Side-chain replacements in a minibinder against Drosophila GH13090

The target was GH13090, a Drosophila protein, and the sequence used may represent one domain of it.

Target sequence: MASNQDKTPGHRQGAEEMMSSLLIRENFEQEVLKAHNSYRTRHNAPPLQLNEQLSKLSTDWAKYLLAKNRMEHRQNSGYGENIYMASGGNLTGTDAVTSWYNEIHQYNWQRPSFQSNTGHFTQVVWRSSTQLGVGFARRGNTIYVVCNYDPPGNFMNQFPENVHPPK

Starting binder, a helical miniprotein of 78 residues: MLSKGEREKLKKEMEEILGLMLEALVKSYEALYEIIEDLHAEGPEENKEIIKKVRKLRKIVKGMFKFTQEIADEVEKL

Backbone model:
């Protein structure tokens, strides 16, 4: 007769499932960071560094957005914020950043200023932002991605010095 | 030389120990992240150096987890 120990969940399996979940989140954060810093290099902006407190805040907001099925900014956080939502099961962290960056094609380089249709792009490349938080929440094929930035970008009179043209 | 039964008992003991190690390592990996979050919230500039050290420790724990997995894979083949 097989013993109950032969049917007891192994410590290894539980640990590997837990580590896999943590690494999935960490790998996503690194994808988002790397994509930001690749685009920032094109615009002569210093690299961002991950900040774990900002990532907790970003993750909490992504979970909230997923639960409410809504696109809305966190109010009064004091940080810059980019939000992305997708349905259809193939999104990577890089895809979210590329979506934000592609607003560059609408940016008016002759009159640098805030434009509501380029605010994601300008935050991605905002020179004086130094810290990045990354969070996501997923259910089925729907994902919300939230990034927070400290210091925040997109201040109305600071675009020429913070948003340089690409090399 | 170990008997077939003794060898099987040894294998099960190794698998149990390695599983417990993996469990302790992953729980430590998660707890260290929570410590870093708390250190940032308390005072990011004041805690800058200890945060760097805890991040380094976290990378070491991750490496230990991966190496312990490799050993566990080899033990399964025995």
């Amino acid at each position: 007769m097989a013993s109950n120990q032969d049917k007891t969940p192994g410590h290894r399996q539980g640990a590997e499932e837990m580590m896999s979940s943590l690494l999935i989140r960490e790998n996503f954060e690194q994808e988002v960071l790397k994509a930001h810093n690749s685009y920032r290099t094109r615009h002569n902006a210093p690299p961002l560094q991950l900040n774990e407190q900002l990532s907790k805040l970003s993750t909490d907001w992504a979970k909230y957005l997923l639960a409410k099925n809504r696109m809305e900014h966190r109010q009064n956080s004091g940080y810059g914020e980019n939000i992305y939502m997708a349905s259809g099961g193939n999104l990577t962290g890089t895809d979210a950043v590329t979506s934000w960056y592609n607003e560059i094609h609408q940016y008016n380089w002759q009159r640098p200023s805030f434009q509501s249709n380029t605010g994601h792009f300008t935050q991605v490349v905002w020179r004086s932002s130094t810290q990045l938080g990354v969070g996501f929440a997923r259910r089925g094929n729907t994902i919300y991605v939230v990034c927070n930035y400290d210091p925040p970008g997109n201040f109305m009179n600071q675009f020429p010095e913070n948003v340089h043209p690409p090399k | 030389m170990l008997s077939k039964g003794e060898r099987e008992k040894l294998k099960k003991e190794m698998e149990e120990i390695l599983g417990l190690m993996l469990e302790a390592l992953v729980k430590s990996y998660e707890a260290l992240y929570e410590i870093i979050e708390d250190l940032h919230a308390e005072g990011p500039e004041e805690n800058k150096e200890i945060i760097k050290k805890v991040r380094k420790l976290r990378k070491i724990v991750k490496g230990m987890f991966k190496f312990t997995q490799e050993i566990a894979d080899e033990v399964e083949k025995l």

The site comprised a helical stretch of the target from H11 to E29 and a second patch from L50 to K56. Target M18, M19, L22 and L23 offered a nonpolar surface, flanked by charged residues such as R12, E16, E26 and E52. Binder helices 1 and 2 lay across this site. All structures were computed, and each change in binding reflects how a model rated the predicted interface, with nothing measured. Each mutant was built from and compared with the working design, the best one so far, which was initially the starting binder.

1. The replacements L22→A, A41→I and R55→K were predicted to impair binding severely. On helix 1, the shortened A22 lost the leucine's contact with target R12 and only grazed target A15, while I41 settled against target Q53. On helix 2, K55 kept the positive charge but not the salt bridge to target E52, perhaps because lysine has less reach than arginine. Binder H40 also lost its hydrogen bond to that glutamate. The mutant was discarded.

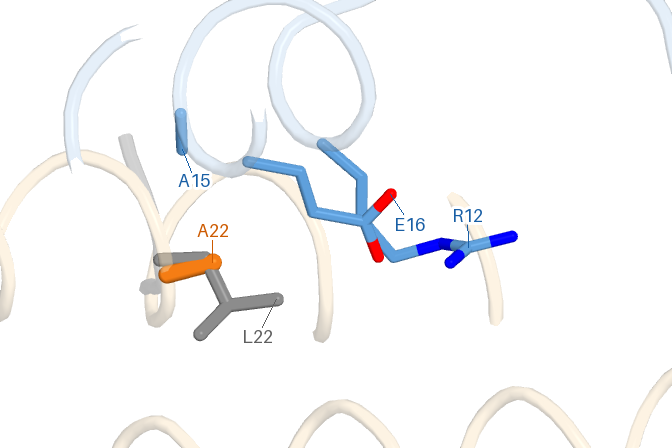
Binder L22→A beside target R12, A15 and E16, with the old side chain in gray, the new one in orange and target residues in blue. The close-ups each come from a single predicted structure, whose polar contacts are dashed; the discussion ignores those that don't recur across predictions.

2. For L20→N, K62→Y and A72→D, the predicted effect was strongly negative. The polar N20 on helix 1 gave up most of the leucine's contact with target H11. On helix 2, Y62 lay against target M19 and L23 but could not reproduce the lysine's salt bridge to target E26. D72 gained a salt bridge to target R12, which evidently did not make up for the losses. The working design stood.

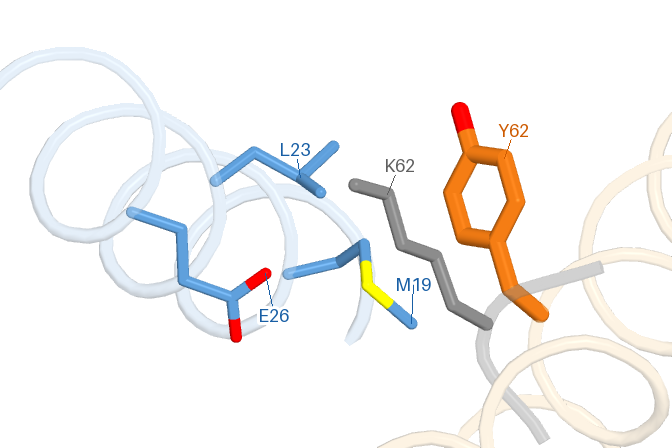
Binder K62→Y with target M19, L23 and E26.

3. Combining Y33→F with A72→S was predicted to diminish binding. Without its hydroxyl, the ring at position 33 of helix 1 hardly reached target E52, and binder I36 and E37 lost contact with that residue too. S72 on helix 2 still touched target R12, as the alanine had. The loosening around target E52 seemed the likelier cause, although neither replacement was tested alone. Neither was kept.

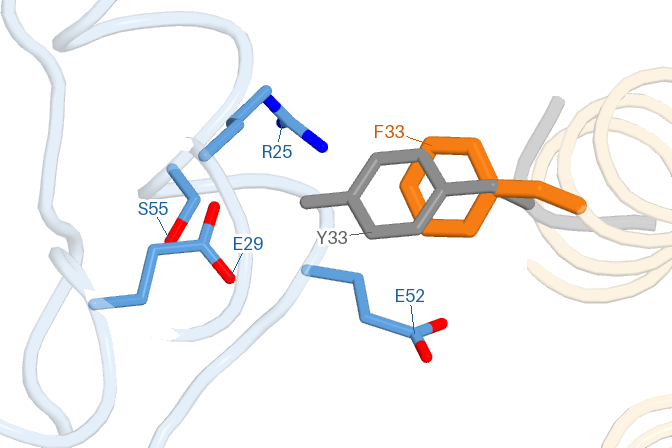
Binder Y33→F with target R25, E29, E52 and S55.

4. G19→Q, L22→D and I36→Y, all on helix 1, were predicted to impair binding greatly. The model could not place this mutant reliably, so its contacts could not be read. Previously, binder G19 had sat near target H11 and R12, binder L22 against target R12, and binder I36 against target E52. Added bulk or a partly buried charge may have spoiled the fit, but that was conjecture. The mutant was dropped.

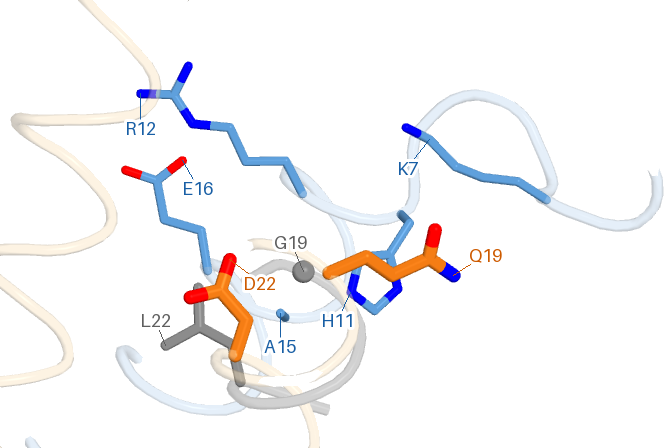
Binder G19→Q and L22→D with target K7, H11, R12, A15 and E16.

5. The predicted effect of E37→R with Q69→Y was negative. R37 on helix 1 touched target Q53 as well as E52 and K56, but the charge reversal produced no salt bridge and put a positive group near the target lysine. Y69 on helix 2 preserved the hydrogen bond to target E16 and added contact with it. Meanwhile, binder H40 lost packing against target E52, and binder F65 against target E16. The working design was retained.

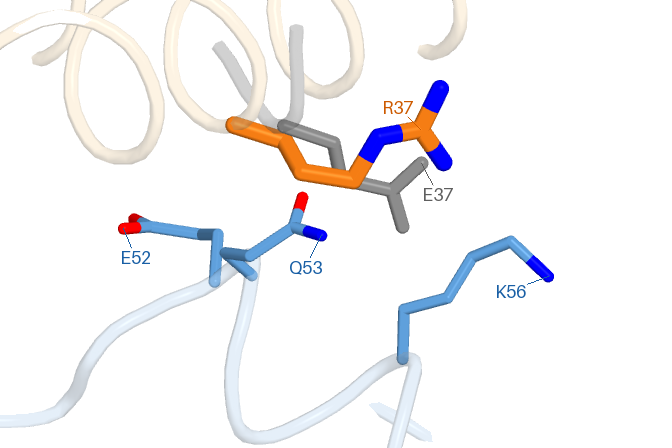
Binder E37→R with target E52, Q53 and K56.

6. A large loss of binding was predicted for L20→M, V26→I and A41→D on helix 1. M20 stayed against target H11, I26 added target L22 to the valine's contacts with A15, M18 and M19, and D41 formed a hydrogen bond to target Q53. However, binder E30 lost target M18, and binder H40 lost packing against target N51 and E52. The larger side chains may have shifted the helix, so that local gains cost contacts elsewhere. None was adopted.

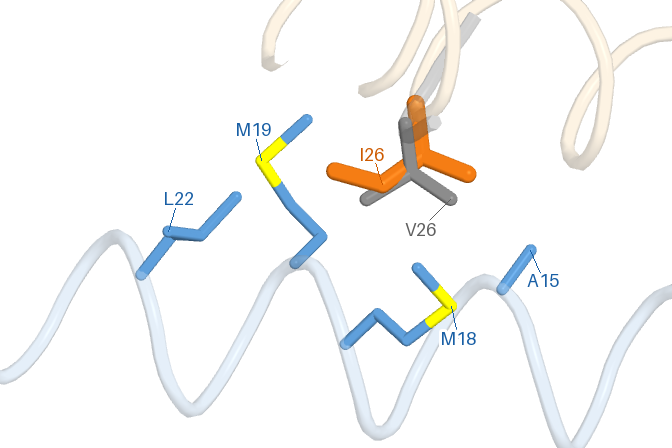
Binder V26→I with target A15, M18, M19 and L22.

7. I36→R and Q69→G together were predicted to diminish binding. R36 on helix 1 remained against target E52 and added a salt bridge to it. G69 on helix 2, having no side chain, gave up the hydrogen bond to target E16, and glycine also tends to destabilize helices. Binder E30 lost contact with target L22 as well. These costs may have outweighed the new charge pair, and the mutant was set aside.

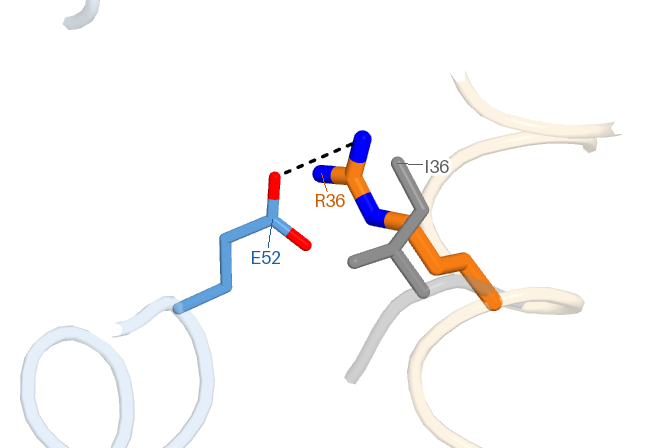
Binder I36→R with target E52.

8. With R55→M and E76→N on helix 2, the predicted effect was negative. Binder R55 had formed a salt bridge with target E52, and binder E76 with target R12. Neither neutral substitute kept a lasting contact with the target. Although binder Y33 gained a hydrogen bond to target E52, binder E37 came close to that like-charged residue. The result suggested that charge pairing at the ends of the site mattered, and the original residues stayed.

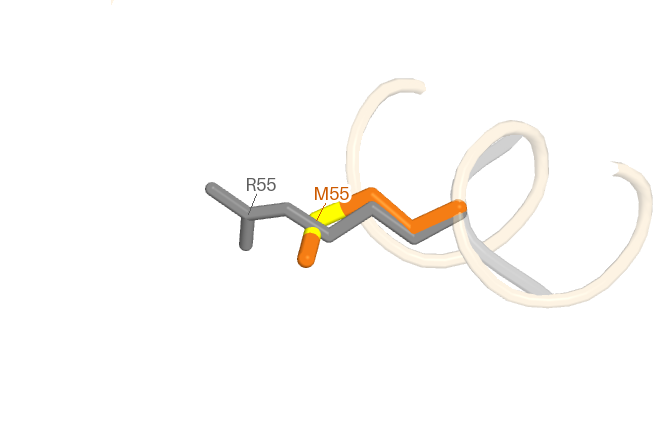
Binder R55→M, with the old binder laid onto the new pose and no target residue near enough to be drawn.

9. The mutant carrying K12→Y, F65→K and D73→Q was predicted to impair binding sharply. No dependable arrangement of the complex emerged. Binder K12 on helix 1 had made no consistent target contact, whereas on helix 2, F65 had covered target A15, E16 and M19, and D73 had paired with target R12. Putting a charge on a largely nonpolar patch while removing a salt bridge was a plausible cause. The mutant was rejected.

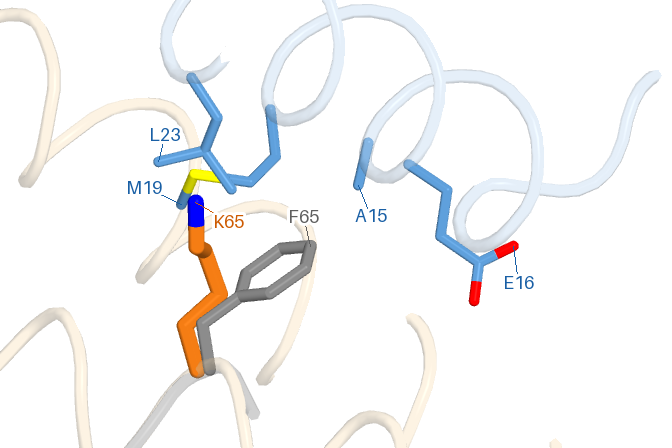
Binder F65→K with target A15, E16, M19 and L23, the mutant being laid onto the earlier design's pose.

10. G19→L with Q69→H had a strongly negative predicted effect. L19 on helix 1 pressed against target H11 and R12, but its neighbour, binder L20, lost target H11. H69 on helix 2 kept the hydrogen bond to target E16 and lay against it, while binder F65 lost that contact. Since glutamine at position 19 had also appeared in a much poorer mutant, there may have been little room there. The working design did not change.

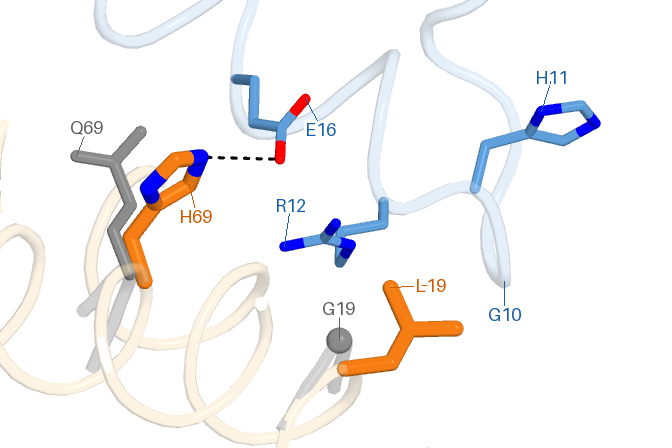
Binder Q69→H and G19→L with target G10, H11, R12 and E16.

11. Introducing L22→E and K27→L on helix 1 was predicted to diminish binding. Binder E22 made a salt bridge to target R12 but also lay close to the negative charge of target E16. L27 made fuller contact with target M18 than the lysine had. Repulsion between the glutamates may have offset these gains, a hazard wherever opposite target charges sit side by side. Both replacements were left behind.

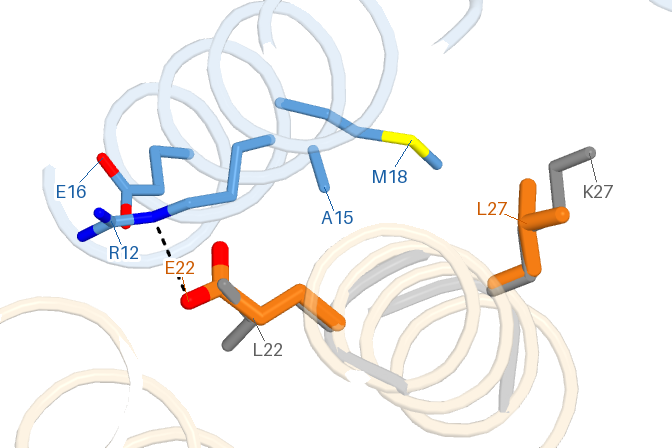
Binder L22→E and K27→L with target R12, A15, E16 and M18.

12. E16→A, I36→V and F65→M in the binder were predicted to impair binding substantially. On helix 1, position 16 went from brushing target H11 to touching target T8, and the shorter V36 only skimmed target E52 and Q53. On helix 2, the flexible M65 kept target M19 but not A15 or E16. Binder L22, Y29 and E30 lost target R12, M19 and M18 respectively, suggesting that the central packing had shifted. The mutant was not kept.

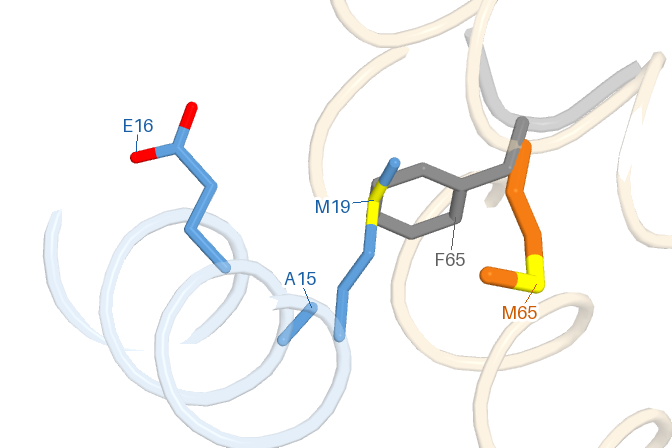
Binder F65→M with target A15, E16 and M19.

13. For E30→S and F65→S, the predicted effect was again strongly negative. S30 on helix 1 still reached target L22 but lost target M18, against which the longer glutamate had rested. S65 on helix 2 kept only a faint contact with target M19. Small polar side chains probably left these methionines poorly covered. The starting binder remained the working design.

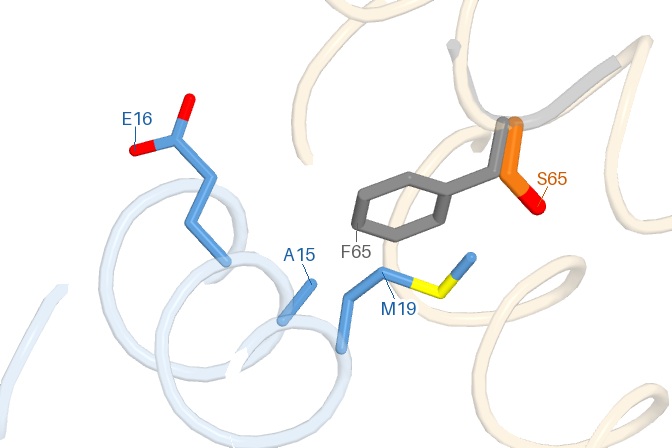
Binder F65→S with target A15, E16 and M19.

14. H40→Q, K66→F and E76→D were predicted to improve binding. Q40 on helix 1 kept the hydrogen bond to target E52 and added bonds to the backbone of target E52 and Q53, a role suited to a flexible amide. On helix 2, F66 put a nonpolar ring against target L23, where the lysine had made no regular contact, and the shorter D76 preserved the salt bridge to target R12. Their separate contributions were unknown, and all were carried forward as the new working design.

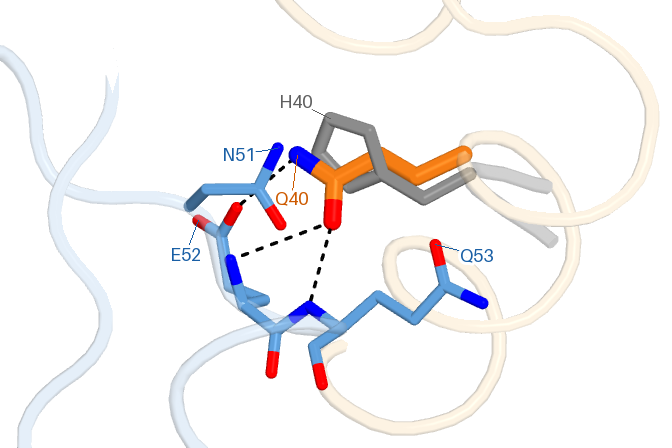
Binder H40→Q with target N51, E52 and Q53.

15. Adding E23→L, K62→N and Q69→Y was predicted to impair binding. Binder L23 on helix 1 touched target H11 and A15 but could not make the glutamate's hydrogen bond to H11. On helix 2, N62 lost the lysine's contact with target L23. Y69 again bonded to and lay against target E16, while binder F65 lost that contact and binder D76 lost its salt bridge to target R12. The lost polar contacts offered a likely explanation, and mutant 14 remained the working design.

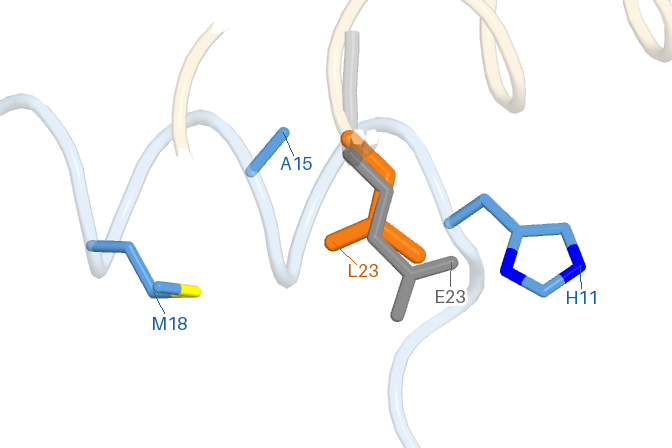
Binder E23→L with target H11, A15 and M18.

16. The pair E37→V and F65→Y was predicted to boost binding. V37 on helix 1 kept contact with target E52 and Q53, though not K56, and removed a negative charge beside E52. Binder Y33 gained a hydrogen bond to the backbone of target E52, and binder Q40 settled against target Q53. Y65 on helix 2 kept an aromatic ring on target M19 but gave up A15 and E16. Relief of repulsion may have helped, although the contacts did not clearly apportion the gain. Both replacements were retained.

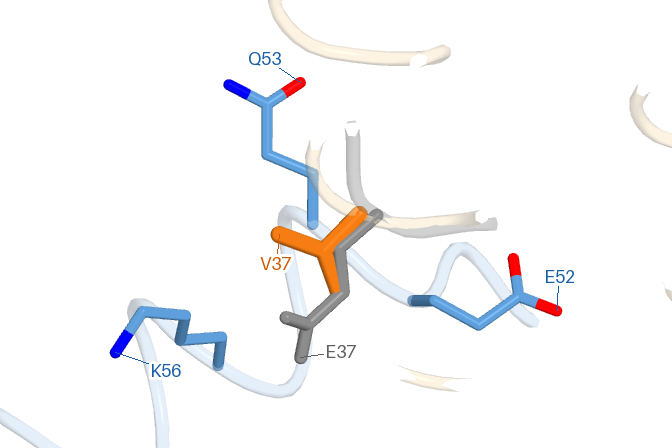
Binder E37→V with target E52, Q53 and K56.

Mutant 16 was the best design overall, with a confidently modelled interface and better predicted binding than the starting binder. It carried E37→V, H40→Q, F65→Y, K66→F and E76→D.

Final sequence: MLSKGEREKLKKEMEEILGLMLEALVKSYEALYEIIVDLQAEGPEENKEIIKKVRKLRKIVKGMYFFTQEIADEVDKL

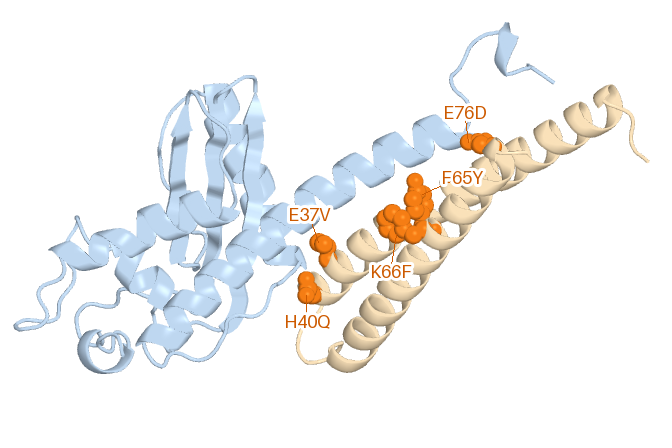
The final complex, with the target in pale blue, the binder in pale orange and side chains that differ from the start as orange spheres.

Because every mutant combined replacements, the preferences at single positions remained inferences. At the centre, the predictions favored covering the target's nonpolar surface: binder V26, Y29 and E30 over the patch formed by target M18, M19 and L22, and aromatic rings at binder positions 65 and 66 against target M19 and L23. Around target E52, they favored hydrogen bonding from binder Y33 and Q40, nonpolar side chains at 36 and 37, and a salt bridge from R55. At the other end, they favored binder L20 and E23 against target H11, binder L22 and A72 against target R12, and acidic residues at 73 and 76 to pair with that arginine. Binder Q69 supplied a hydrogen bond to target E16, while binder R58 and K62 matched the charge of target E26.

The predictions disfavored mutants with bulk at binder position 19, an acid at 22, a non-aromatic residue at 65, or neutral substitutes for the salt-bridging residues. New contacts generally came with better predicted binding only when the surrounding interface stayed largely intact.